Side-chain changes in a minibinder against an Arcobacteraceae helix-turn-helix regulator

A tryptophan stands out from a helix of the target, a helix-turn-helix transcriptional regulator from Arcobacteraceae, with hydroxyl-bearing, aliphatic and basic side chains around it. An 80-residue minibinder is designed against this site. All structures and outcomes here are computational predictions, and binding has not been measured.

Target sequence: MSNINNTQKLLRANQVAKYLGIGLSTVWLYAKQGKITPIKLSHRVTAFYLDEINKKFGIDEVEKSLNGGAL

Starting binder sequence: GPSEEDYKKAFEEAVKIVKAIVKNKGEKLSDDDKKKAKDIIEFYESVIKSDPKDSKLNISLEEVYEDMKPELEEFFKKYL

The binder's second helix lies along target S25, T26, L29 and K32, and its third reaches target R12 and R44 to T46. Both helices and the loop between them touch the tryptophan, W28. Each candidate is made from the best design so far, the incumbent, and compared with it. All changes are in the binder.

The first candidate, D39→N, alters a second-helix aspartate that touches target S25, T26 and L29 and hydrogen-bonds to T26. The modelled interaction gets weaker. Asparagine keeps the hydrogen bond but loses the packing against T26, while binder I59 gains contact with target K32. The negative charge may suit this helix better than a neutral amide.

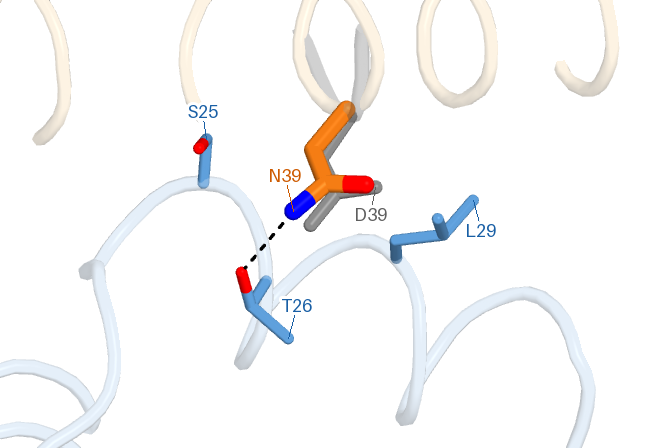
D39→N beside target S25, T26 and L29, with the old side chain gray, the new one orange and target residues blue. The close-ups each come from a single predicted structure, whose polar contacts are dashed; only those that persist from model to model count as bonds in the text.

E62→T replaces a third-helix glutamate that lies against target R44 and forms a salt bridge with it. The result is a much weaker modelled interaction, with no reliable placement of the binder. Threonine probably lacks both the reach and the charge to pair with the arginine.

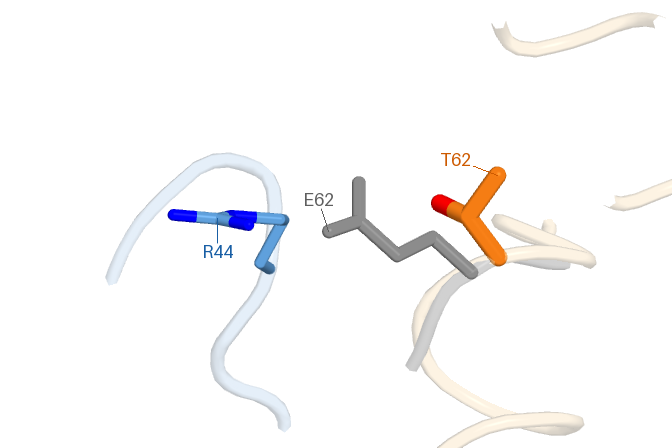
E62→T superimposed on the incumbent's pose, with target R44.

In the same helix, V64→Q changes a valine resting on target W28. The modelled interaction weakens greatly, and the arrangement of the complex is uncertain. A longer, polar side chain may fit poorly against the indole ring.

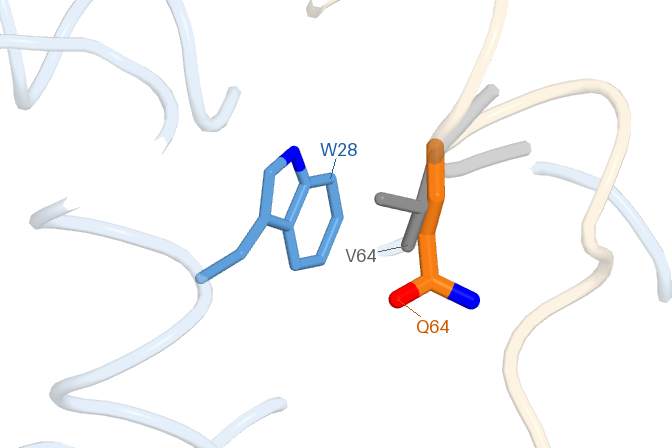
V64→Q beside target W28.

S46→I + E63→N alters a second-helix serine touching target K32 and a third-helix glutamate. That glutamate pairs with target R12, contacts W28, R44, V45 and T46, and hydrogen-bonds to the backbone and side chain of T46. The modelled interaction becomes far weaker, leaving no trustworthy contacts. A short amide probably cannot sustain the glutamate's network, although the isoleucine may contribute too.

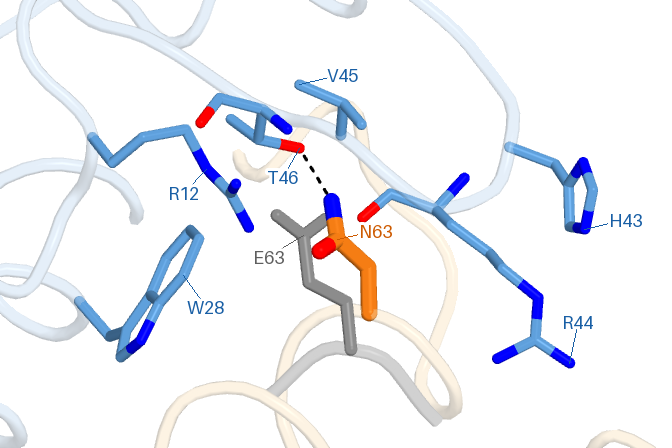
E63→N among target R12, W28, H43, R44, V45 and T46.

E42→R + E63→T changes the same glutamate along with a second-helix one that leans on target L29. Again the modelled interaction is much weaker, and the binder has no dependable position. Losing two acids and adding an arginine plausibly disfavors a basic site, but the two changes cannot be separated.

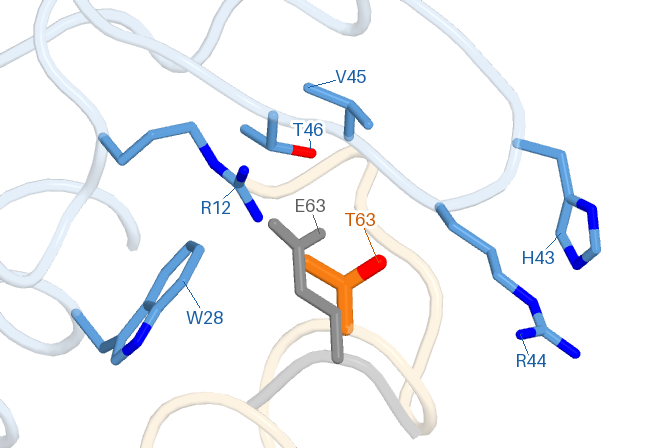
E63→T among target R12, W28, H43, R44, V45 and T46.

E62→W puts a large aromatic ring in place of the acid paired with target R44. This weakens the modelled interaction sharply, and no clear binding mode emerges. Tryptophan can stack with arginine, but here that apparently does not replace a salt bridge.

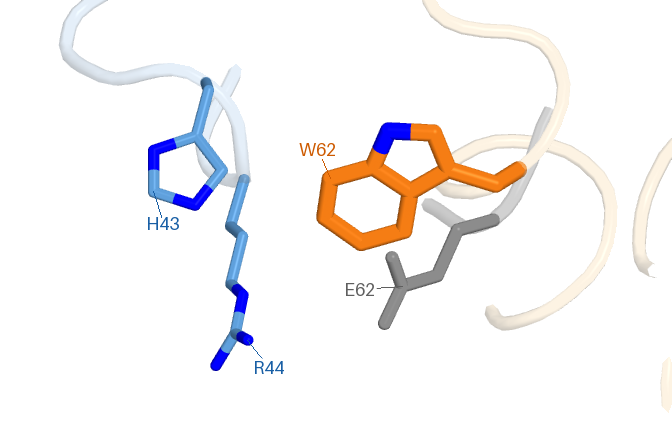
E62→W beside target H43 and R44.

F43→Y adds a hydroxyl to the second-helix ring lying across target W28, L29 and K32. The modelled interaction is about the same, and the incumbent stays. Tyrosine keeps those contacts, suggesting that the hydroxyl is accommodated in this design. Binder D67 gains contact with target L24, while binder V47 and I59 lose target K32 and A31, respectively.

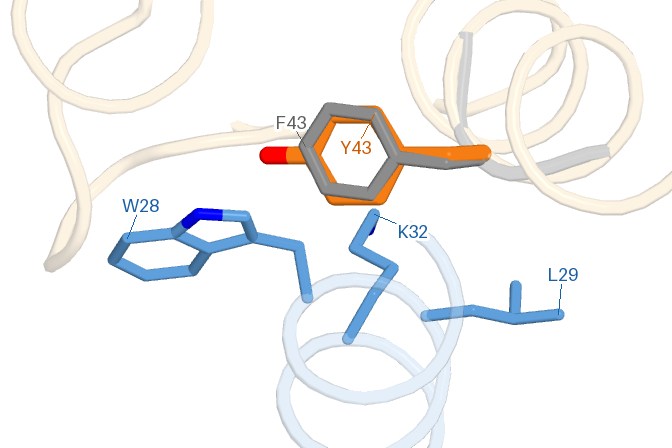
F43→Y against target W28, L29 and K32.

E62→L + D67→N removes the partner of target R44 and a third-helix aspartate that touches and hydrogen-bonds to target W28. A far weaker modelled interaction follows, with the binder's placement unresolved. The earlier changes at binder position 62 suggest that leucine could suffice to explain this, so the effect of the asparagine is unknown.

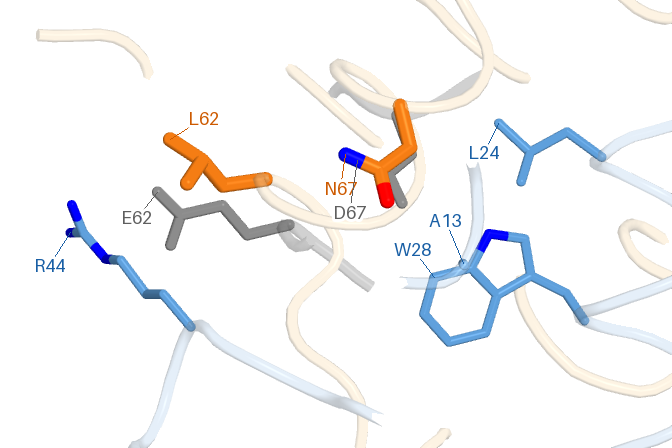
E62→L + D67→N with target A13, L24, W28 and R44.

E63→Q alone makes an amide of the acid linking target R12 and T46. The modelled interaction gets much weaker, and no pose is credible. Glutamine has nearly the same shape, so the carboxylate itself probably matters, pairing with arginine while accepting hydrogen bonds on both oxygens. That also fits the asparagine and threonine candidates.

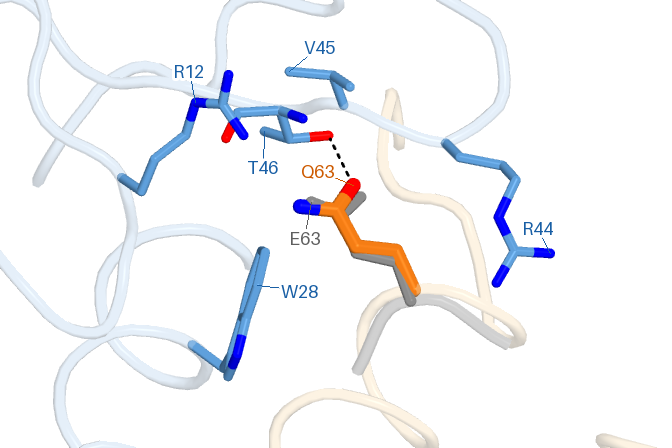
E63→Q among target R12, W28, R44, V45 and T46.

In the binder's loop, N58→H changes a residue with a backbone hydrogen bond to target K40. The modelled interaction is essentially unchanged, and the change is not kept. Histidine finds no consistent partner, while binder D67 gains contact with target L24. The lost bond seems dispensable here.

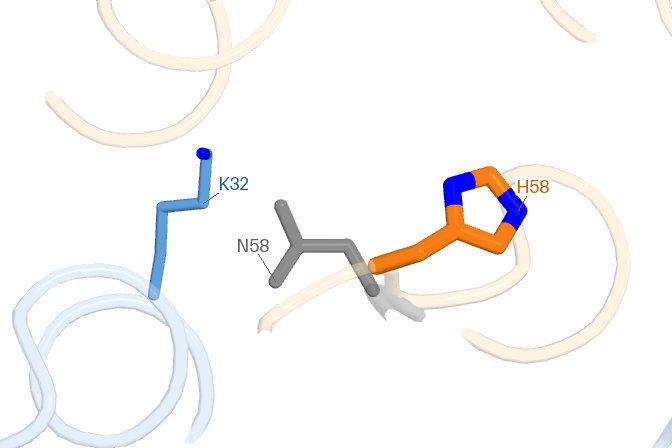
N58→H with target K32.

D39→T + S46→Q alters the second-helix residues that hydrogen-bond to target T26 and touch target K32, respectively. The modelled interaction is far weaker, and the complex is too uncertain to show new contacts. Loss of the aspartate may again be costly, though neither change is tested alone.

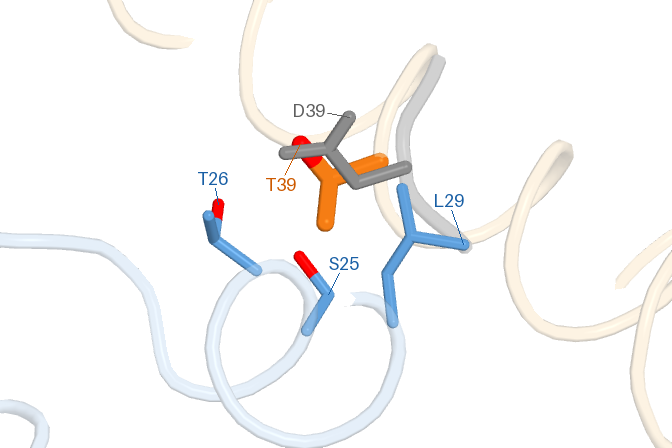
D39→T superimposed on the incumbent's pose, with target S25, T26 and L29.

D39→E + S50→D lengthens that aspartate and replaces a loop serine hydrogen-bonded to target K32. The modelled interaction weakens. Binder D50 forms a salt bridge with K32, and binder E39 still hydrogen-bonds to target T26 but no longer nestles against S25, T26 and L29. The lost fit may outweigh the new charge pair.

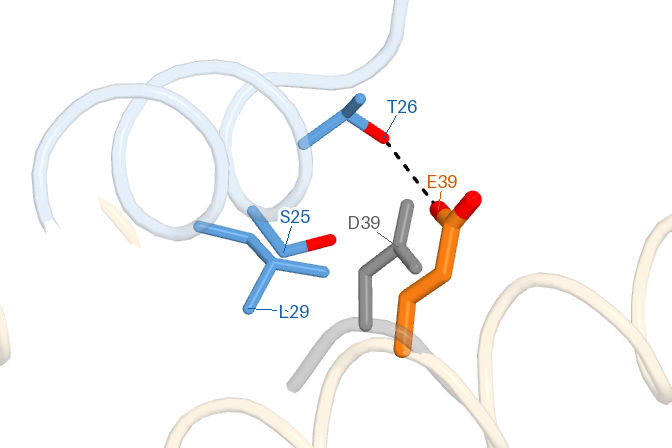
D39→E beside target S25, T26 and L29.

K35→R + M68→L changes a second-helix lysine that grazes target T26 and a third-helix methionine lying on target S25 and W28. The modelled interaction gets stronger, and this candidate becomes the incumbent. Arginine remains marginal, whereas leucine keeps the methionine's contacts and adds target L24. Binder D67 also reaches L24, and binder N58 loses its bond to target K40. The contacts make leucine the likelier cause, but it is not isolated.

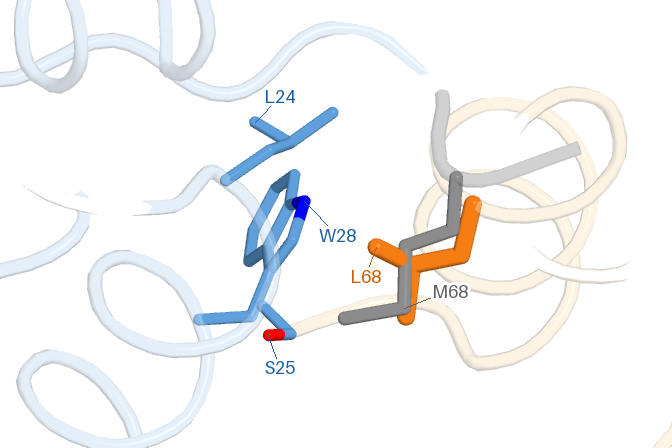
M68→L against target L24, S25 and W28.

L68→G removes the side chain now touching target L24, S25 and W28. The modelled interaction strengthens again, and glycine is carried forward with R35. Glycine only brushes L24 and W28, but in the binder's loop K56 gains contact with target G34, and L57 with target W28 and P38. Binder I40 leaves target S25, and binder V47 and S50 leave target K32. Less bulk may let the binder settle differently and bring its loop onto the target.

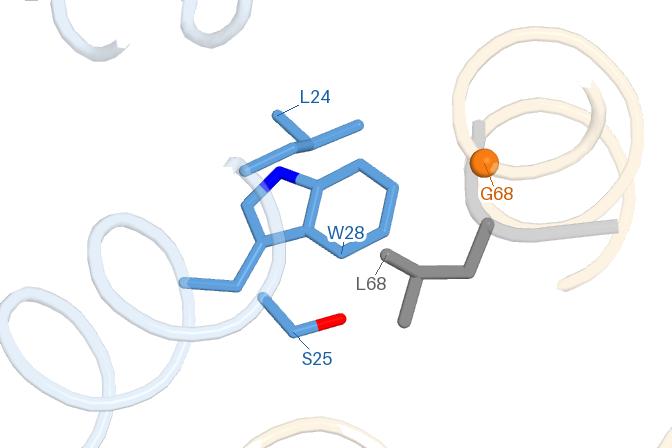
L68→G beside target L24, S25 and W28.

S60→L replaces a loop serine that, in this incumbent, touches target H43 and hydrogen-bonds to its backbone. The modelled interaction is weaker. Leucine still touches H43 but cannot make the bond. Binder N58 lacks the backbone bond to target K40 that this incumbent can make, and binder E63 loses its bond to the target V45 backbone and its packing against T46. The serine hydroxyl may help align this whole stretch.

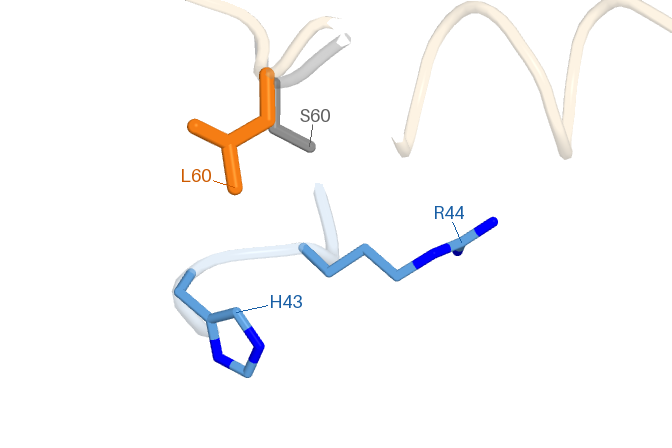
S60→L beside target H43 and R44.

F43→Y is tried again on the new incumbent, where phenylalanine still contacts target W28, L29 and K32. This time the modelled interaction gets far weaker, with no reliable geometry. The rearranged interface may leave less room for the hydroxyl, though no contacts are available to confirm it.

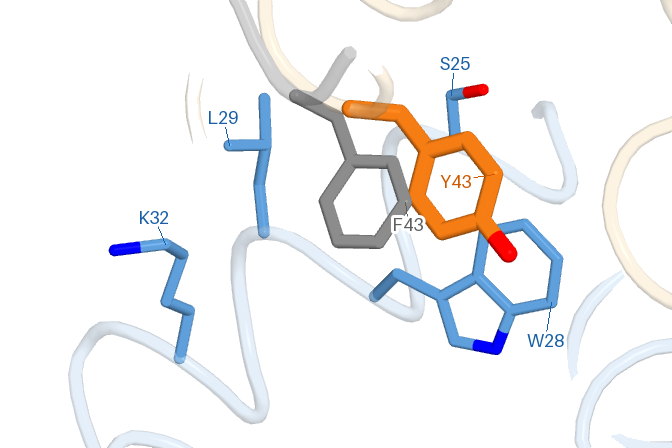
F43→Y superimposed on the incumbent's pose, with target S25, W28, L29 and K32.

F43→L exchanges the same ring for a smaller aliphatic group. The modelled interaction weakens greatly. Leucine keeps target W28 and L29 and gains S25, but loses K32. Although binder E63 gains contact with W28, its bond to the target V45 backbone disappears, as do the bond from binder S60 to target H43 and the contact of binder K56 with target G34. The phenyl ring probably sets the spacing on which these distant contacts depend.

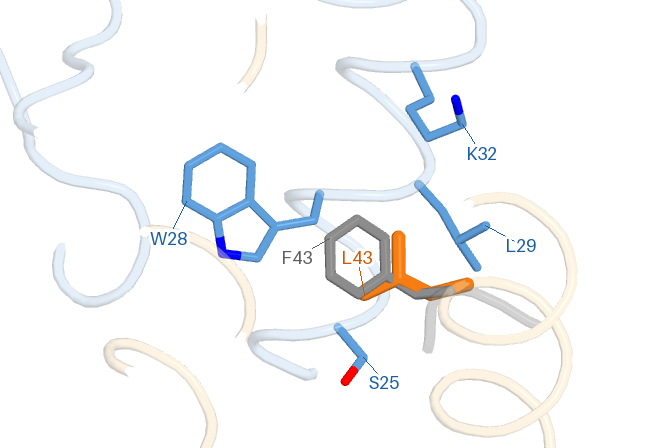
F43→L against target S25, W28, L29 and K32.

The best design overall carries K35→R + M68→G. Its modelled interaction is far stronger than that of the starting design, and its interface is predicted with confidence.

Final binder sequence: GPSEEDYKKAFEEAVKIVKAIVKNKGEKLSDDDKRKAKDIIEFYESVIKSDPKDSKLNISLEEVYEDGKPELEEFFKKYL

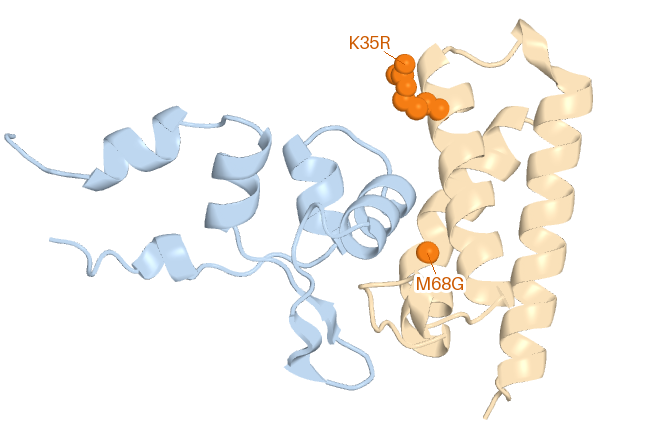
The final complex, with the target pale blue, the binder pale orange and the changes K35→R + M68→G as orange spheres.

The predictions favor a binder that surrounds target W28 with hydrophobic side chains and meets the nearby arginines with acids. Binder F43, L57, I59 and V64 cover the tryptophan, and phenylalanine is preferred at position 43: leucine is costly there, and tyrosine is tolerated only in the starting design. Glutamate is favored at binder position 62 for target R44, and at 63 for target R12 and the strand at V45 and T46. Aspartate suits binder position 39 beside target T26, and serine suits position 60 beside the backbone of target H43.

Glycine is favored at binder position 68, apparently because it lets the loop engage. In that arrangement binder D67 also pairs with target R12, and binder E71 hydrogen-bonds to the backbone of target L24 and S25, though neither is tested alone. The predictions argue against neutralizing binder D39, E62 or E63, placing polar glutamine at 64, trading the hydroxyl at 60 for hydrophobic bulk, or assuming that a change tolerated in one design will be tolerated after the interface shifts.